# Nanobody substitutions against a bacterial ThiS family protein

A phenylalanine in one helix of the target, a bacterial ThiS family protein, touches more side chains of the starting nanobody than any other residue of the site. Acidic residues lie on the loops and strands nearby. Every structure and outcome here is a computed prediction, untested by experiment.

Target sequence: MPITIKLTTNFLRREAGFGDYEVPERVKTVSDFLAHMGKRTGFLFTNAGGTRLRPDIELTLNDKDIAFFPKGIQTPLKEGDALDISLTPLGGG

Starting nanobody: EVQLVESGGGLVQTGDSLRLSCAASGSLSSFSVLAWFRQAPGKQRELVARVRRDGDIKYADFAKVRFTISRDTAKQTVYLQMSSLRPEDTAVYYCAVVLHHEPYWGQGTQVTVSS

Folding the sequences together gives this model.
Amino acid sequence: MPITIKLTTNFLRREAGFGDYEVPERVKTVSDFLAHMGKRTGFLFTNAGGTRLRPDIELTLNDKDIAFFPKGIQTPLKEGDALDISLTPLGGG
Amino acid sequence: EVQLVESGGGLVQTGDSLRLSCAASGSLSSFSVLAWFRQAPGKQRELVARVRRDGDIKYADFAKVRFTISRDTAKQTVYLQMSSLRPEDTAVYYCAVVLHHEPYWGQGTQVTVSS
């Protein structure tokens, strides 16, 4: 039972795509999705252990930063979720 | 550790305006997100408004017309201007920020709107 999310990014648009994205059935959480996209694009979204976002990646789920969700990147994805993944320069303070 | 102190809450009447303030320890430019949330009795905490570091602003549907989030980087303060208040806006309002992917919350300020 695959789900569809609305994916937006400010980078990797050719490799990752954007818009309606059909998520593989085995992908259940945001973390699973980041691993899926990592394999697909060759881009590392997390630390080496896969437990934390890179400092220069910002991620929102339904217009709320993932940090505000109790499970963080372990938050389950559901049909129709809007996921925005943005690369933001750290020095732009 | 980030410390956030909200102020400006109180008891007001339907139709009144209030401006909430949130003073942050440290520079607002260090935070990737500045946000206001609210929690009414018996309900889940919900986003009211947030601004990203790049200036992008989003409001919850109930807030789009009546509330404005802003910031004063010289005073390290985030504001929520609320107008045309209704009894259903009664809640504890929380300031929140994100630093290095960690959320930090204020203690909250009570807003009570009477008929």
């Amino acid at each position: 039972m695959p789900i569809t999310i609305k994916l937006t990014t400010n980078f990797l648009r050719r490799e990752a795509g954007f818009g309606d994205y059909e998520v593989p059935e085995r992908v259940k959480t945001v973390s699973d999705f980041l691993a899926h996209m990592g394999k697909r694009t060759g881009f590392l979204f997390t630390n080496a252990g896969g437990t934390r976002l890179r400092p220069d990646i910002e991620l929102t789920l339904n217009d709320k930063d993932i940090a505000f969700f109790p499970k963080g990147i372990q938050t389950p994805l559901k049909e129709g979720d809007a996921l925005d993944i943005s690369l933001t320069p750290l020095g732009g303070g | 550790e980030v410390q956030l102190v909200e102020s400006g809450g109180g008891l007001v009447q339907t139709g009144d305006s209030l401006r909430l303030s949130c003073a942050a320890s440290g520079s607002l430019s260090s935070f990737s997100v500045l946000a206001w949330f609210r929690q009414a009795p018996g309900k889940q905490r919900e986003l009211v408004a947030r601004v990203r570091r790049d200036g992008d602003i989003k409001y919850a549907d109930f807030a789009k017309v009546r509330f404005t989030i802003s910031r004063d980087t010289a005073k390290q303060t985030v504001y929520l201007q609320m107008s045309s208040l209704r009894p259903e806006d009664t809640a504890v309002y929380y300031c929140a920020v994100v630093l290095h992917h960690e959320p930090y919350w204020g203690q909250g300020t009570q807003v009570t709107v009477s008929s």

Numbering runs sequentially along each chain and follows no antibody scheme. The target's phenylalanine is Phe68, initially surrounded by binder Val33, Ala35, Phe37, Ala96, Val98, Pro103 and Trp105. Substitutions are always in the binder, and each variant is built on and compared with the baseline, the best design so far.

Variant 1. Our calculations indicate that H101N disfavors complex formation. In CDR3, His101 packs on target Leu53 and hydrogen-bonds to the backbone of target Arg54 and Ile57. Asparagine keeps the first two contacts but loses the bond to Ile57, perhaps because its shorter side chain cannot bridge both backbone sites.

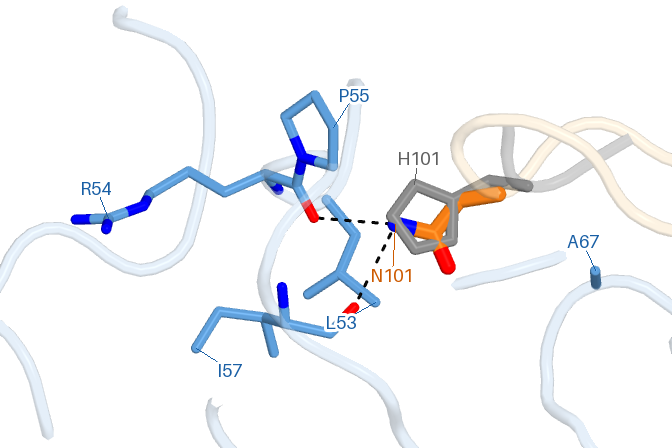
H101N beside target Leu53, Arg54 and Ile57, with the old side chain gray, the new one orange and target residues blue. In every panel, a dashed line is a polar contact in that particular model; the description keeps to bonds found in a majority of the models.

Variant 2. The predicted call on V98G is reduced binding. Val98 in CDR3 rests against target Ala67 and Phe68, which glycine only grazes. Binder Arg50 and Arg52 gain salt bridges to target Asp65, while Arg52 loses its bridge to target Asp84. The new pairings apparently cannot replace the hydrophobic packing.

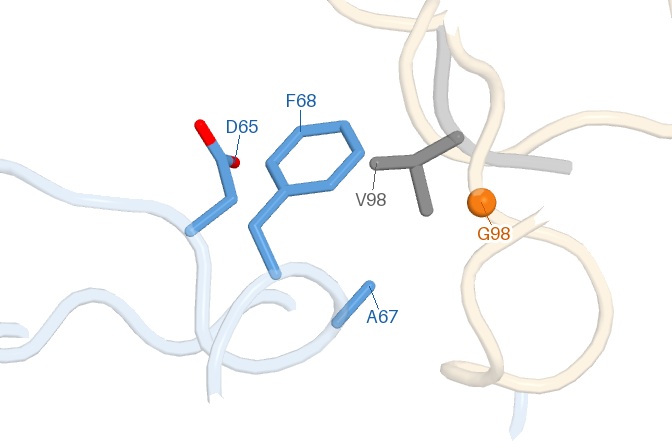
V98G with target Asp65, Ala67 and Phe68.

Variant 3. Following A96I, the binder is predicted to bind more weakly. Ala96 in CDR3 packs on target Phe68, yet the larger isoleucine hardly reaches it and the pose shifts. New polar contacts form with target Asp63 and Asp65, but salt bridges to target Glu58 and Asp84 disappear. There is probably too little room for a branched side chain.

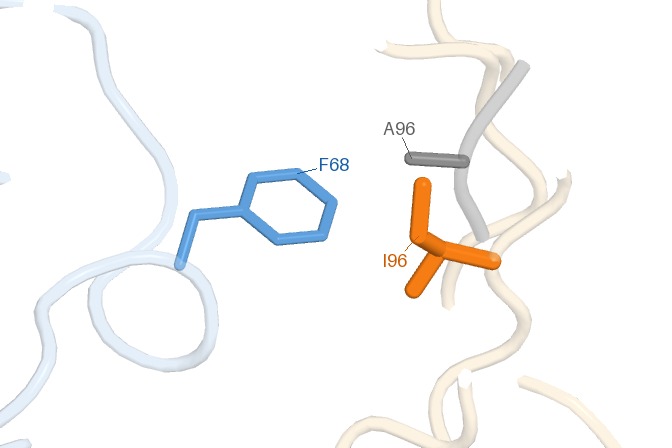
A96I with target Phe68.

Variant 4. P103W is flagged as much looser than the baseline in the model. Pro103 in CDR3 lies against target Ala67 and Phe68. With tryptophan, no reliable complex emerges. The indole may be too bulky, or the loop may need proline's rigidity.

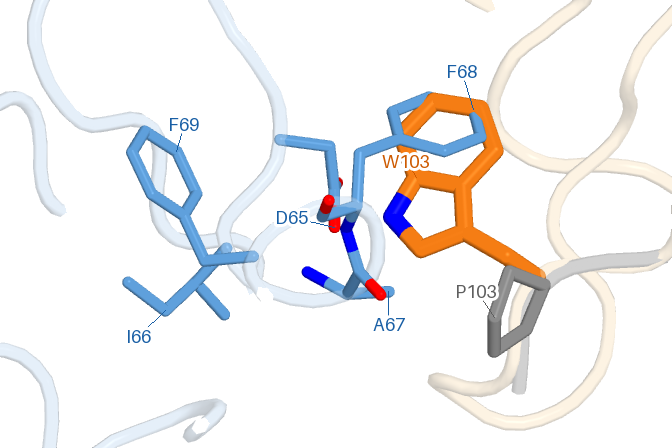
P103W laid onto the baseline pose, with target Ala67, Phe68 and their neighbors.

Variant 5. V97E is a large predicted regression. Val97 in CDR3 has only marginal contact with target Phe68, and the glutamate variant cannot be placed with confidence. Contacts do not explain this, though a charge here might disturb the nanobody's own packing.

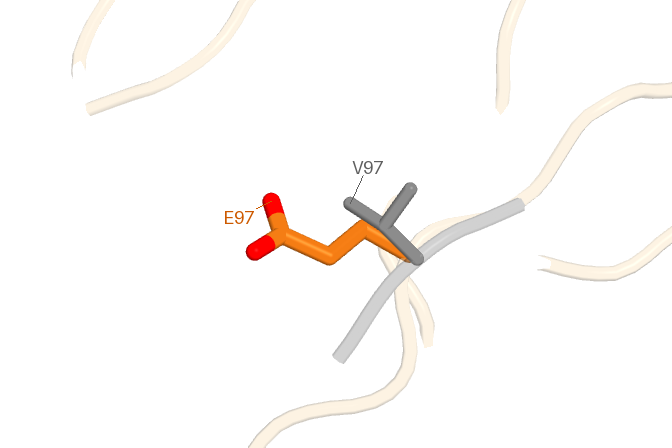
V97E laid onto the baseline pose, with no target residue near enough to draw.

Variant 6. All told, S29T+R50K is expected to bind more weakly. Position 29 in CDR1 makes no lasting contact as either residue. In CDR2, Arg50 merely brushes target Asp63, whereas lysine hydrogen-bonds to its backbone and forms a salt bridge with target Asp65. The bridge from binder Arg53 to target Glu58 is lost. Neither substitution can be blamed alone.

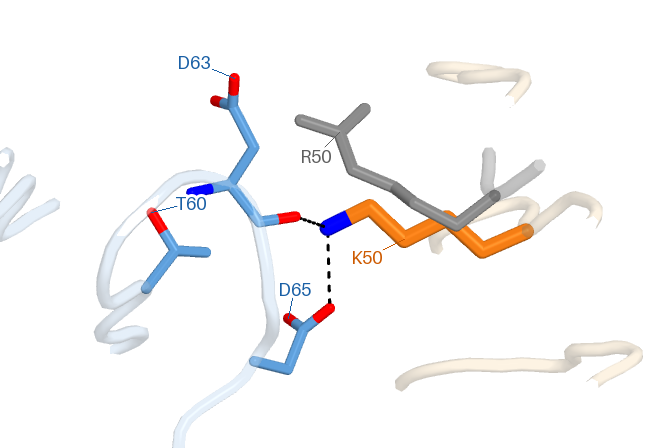
R50K with target Thr60, Asp63 and Asp65.

Variant 7. Calculations indicate that R50E favors complex formation, and it becomes the baseline. Glutamate replaces arginine's faint contact with a hydrogen bond to the backbone of target Asp65. Binder Arg52 gains a hydrogen bond to target Ser86, while binder Arg53 loses its bridge to target Glu58. An acid is a surprising fit among aspartates, suggesting that backbone contact and size matter more here than charge.

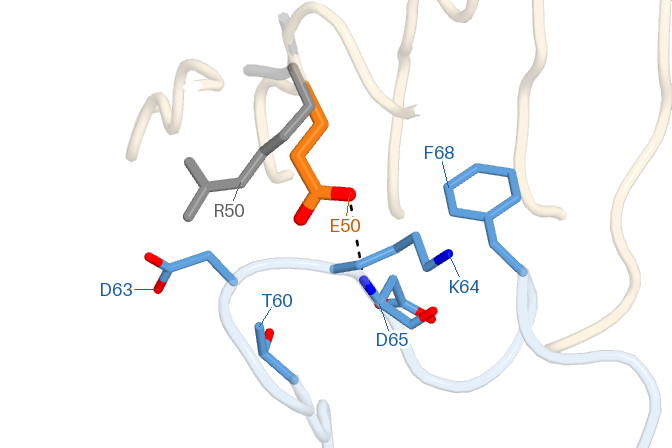
R50E with target Asp63, Lys64, Asp65 and Phe68.

Variant 8. For E50H, the predicted call is enhanced binding, and histidine is carried forward. It keeps the bond to the backbone of target Asp65, adds one to the backbone of target Asp63, and packs on target Lys64 and Phe68. The imidazole seems to suit a spot where polar backbone meets an aromatic ring, and it removes a negative charge from acidic surroundings.

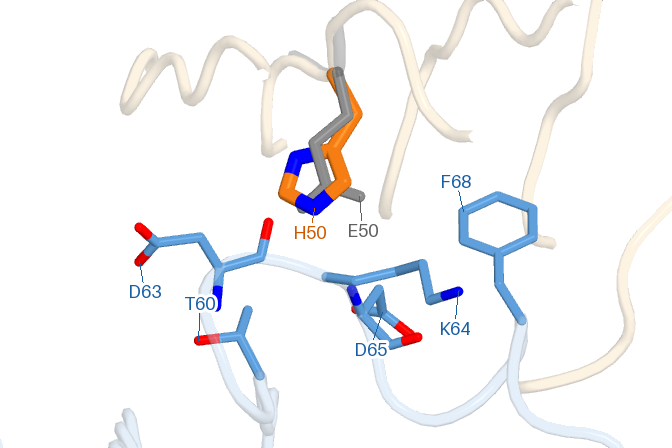
E50H with target Asp63, Lys64, Asp65 and Phe68.

Variant 9. With S30R+K58R, the binder is predicted to bind more strongly, and both enter the baseline. Position 30 in CDR1 has no persistent contact before or after. In CDR2, Arg58 packs on target Asp63 and forms a salt bridge with it, just as lysine does. These contacts do not explain the gain, and neither substitution can claim it alone.

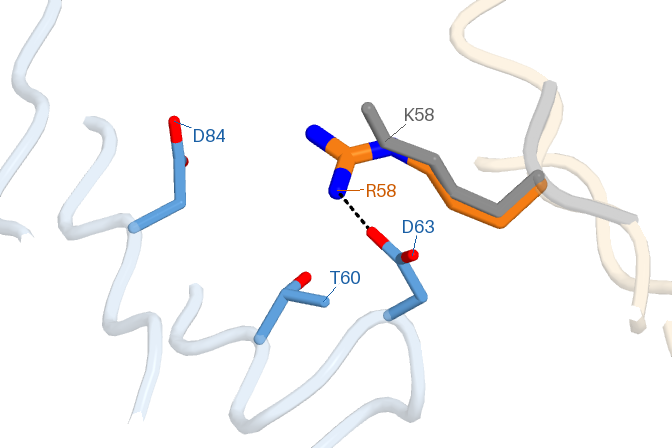
K58R with target Thr60, Asp63 and Asp84.

Variant 10. H50K+R52Y is flagged as far looser than the baseline in the calculations. It removes His50 along with its CDR2 neighbor Arg52, which packs on target Glu58, pairs with target Asp84 and hydrogen-bonds to target Ser86. No dependable pose results. Losing both anchors is a plausible cause, but their shares cannot be separated.

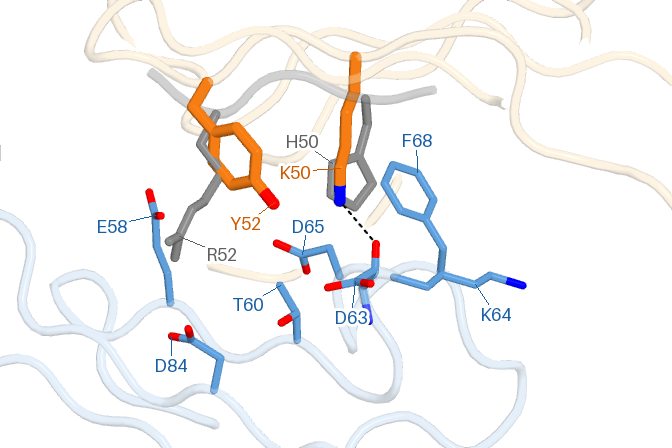
H50K+R52Y with target Glu58, Asp65, Phe68, Asp84 and nearby residues.

Variant 11. A35T comes out as a large computed regression. Threonine at this CDR1 position packs on target Phe68, as alanine does. However, binder His50 loses both that ring and its bond to the backbone of target Asp65, and the contacts around target Glu58 rearrange. Even a little extra bulk seems to crowd the pocket.

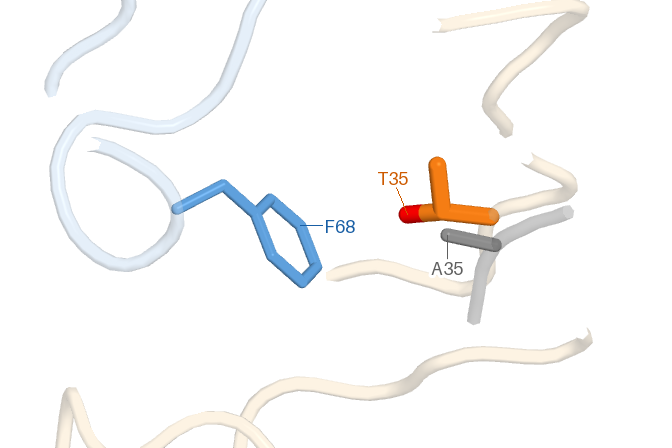
A35T with target Phe68.

Variant 12. Overall, R52S is expected to bind more weakly. Serine holds none of arginine's contacts with target Glu58, Asp84 and Ser86, presumably because it is short and uncharged. Binder Arg53 regains its bridge to target Glu58 and binder Pro103 packs on target Ala67, but these do not make up the loss.

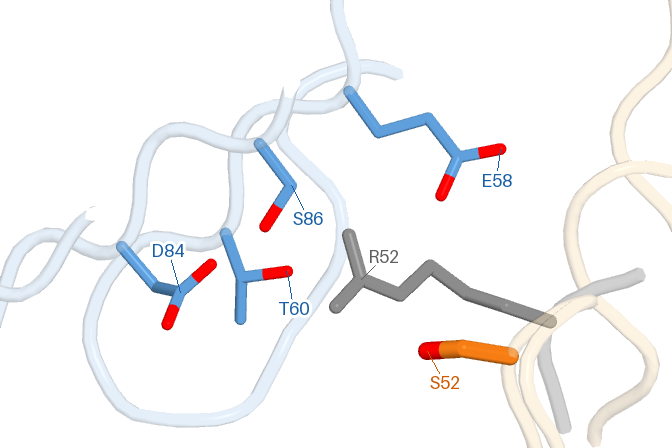
R52S with target Glu58, Asp84 and Ser86.

Variant 13. Our calculations indicate that A35V+H101L strongly disfavors complex formation. The model finds no convincing pose. Valine adds bulk where Ala35 meets target Phe68, and leucine cannot make the side-chain hydrogen bonds of His101 to the target backbone. Either could contribute, in line with variants 1 and 11.

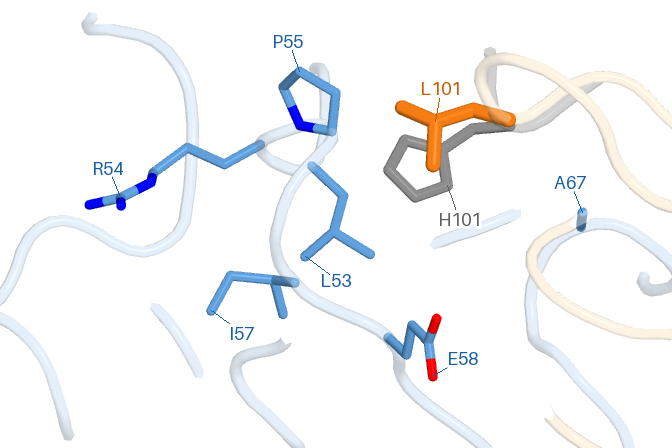
H101L with target Leu53, Arg54 and Ile57.

Variant 14. The predicted call on A35K is greatly reduced binding. A long, charged side chain replaces the methyl group against target Phe68, and the binder has no trustworthy placement. Together with the threonine result, this points to a space suited to something small and nonpolar.

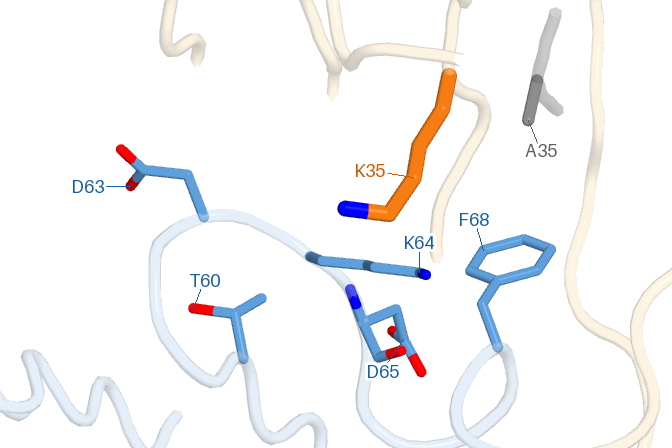
A35K with target Asp63, Asp65 and Phe68.

Variant 15. Following R58H, the binder is predicted to bind much more weakly. Histidine still packs on target Asp63 but lacks arginine's salt bridge. Binder Leu47 also leaves target Lys64, and binder His50 loses its hold on target Asp65 and Phe68. A long cation here may steady this whole side of the interface.

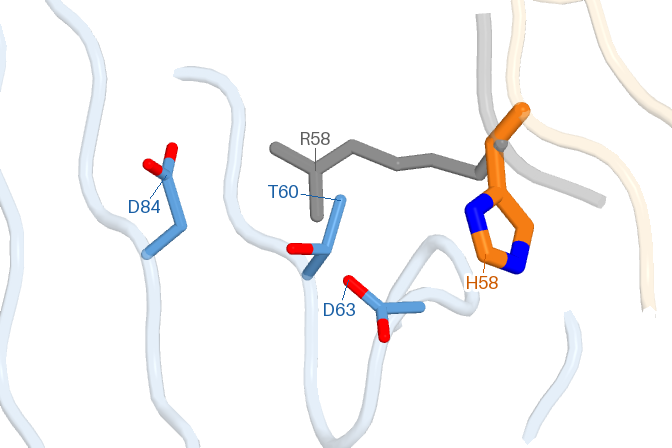
R58H with target Thr60, Asp63 and Asp84.

Variant 16. P103L is flagged as far looser in the model. Leucine packs on target Phe68 like proline, and binder Leu47 now reaches that ring too. Yet binder Phe37 loses target Lys64, binder His50 its bond to target Asp65, and binder Arg52 its packing on target Glu58. As with tryptophan, added bulk or lost rigidity may unsettle the fit.

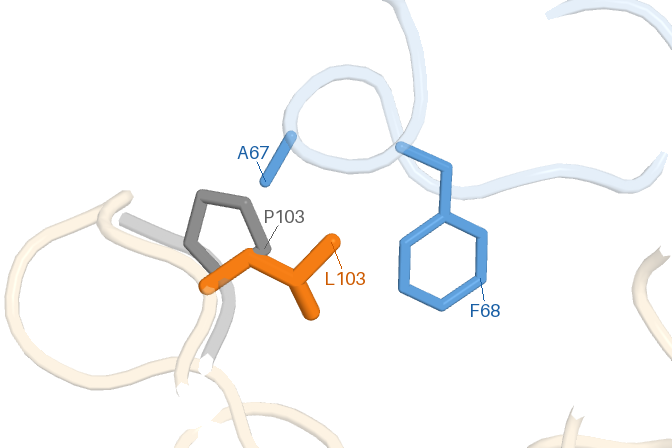
P103L with target Ala67 and Phe68.

Variant 17. R52V+H101G is a large predicted regression. Valine only skims target Glu58, without arginine's bonds to target Asp84 and Ser86. Glycine gives up histidine's contacts with target Leu53, Arg54 and Ile57 and scarcely meets target Ala67. Both losses probably matter, since variants 1 and 12 show each position to be sensitive.

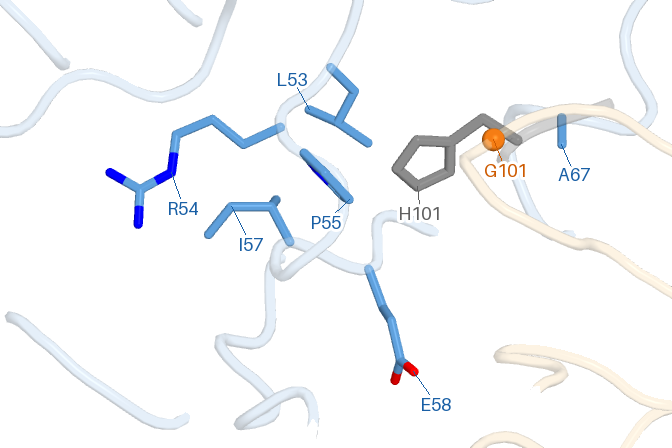
H101G with target Leu53, Arg54, Ile57 and Ala67.

The best design overall is variant 9, which differs from the start by S30R+R50H+K58R. It has a confidently modelled interface and is predicted to bind far better than the starting nanobody.

Final sequence: EVQLVESGGGLVQTGDSLRLSCAASGSLSRFSVLAWFRQAPGKQRELVAHVRRDGDIRYADFAKVRFTISRDTAKQTVYLQMSSLRPEDTAVYYCAVVLHHEPYWGQGTQVTVSS

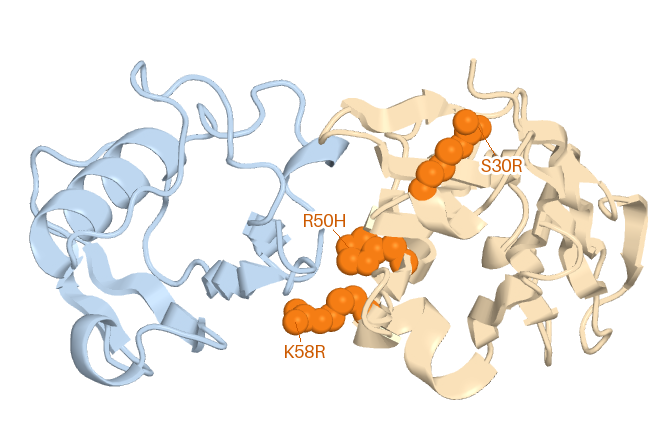
The final complex, with the target pale blue, the binder pale orange and side chains that differ from the start as orange spheres.

The predictions favor a snug pocket for target Phe68, lined by binder Val33, Phe37, Val98 and Trp105, with small alanines at 35 and 96 and proline at 103. At the rim they favor binder His50 against target Lys64, Phe68 and the Asp65 backbone, and binder His101 against the backbone of target Arg54 and Ile57. Long cations suit binder positions 52 and 58, facing target Asp84 and Asp63 respectively.

They disfavor enlarging binder positions 35, 96 or 103, stripping the side chain from 98, placing an acid at 97, and shortening 52, 58 or 101. Extra salt bridges to target Asp65 or Glu58 are a poor guide, since they appear in several variants predicted to bind more weakly.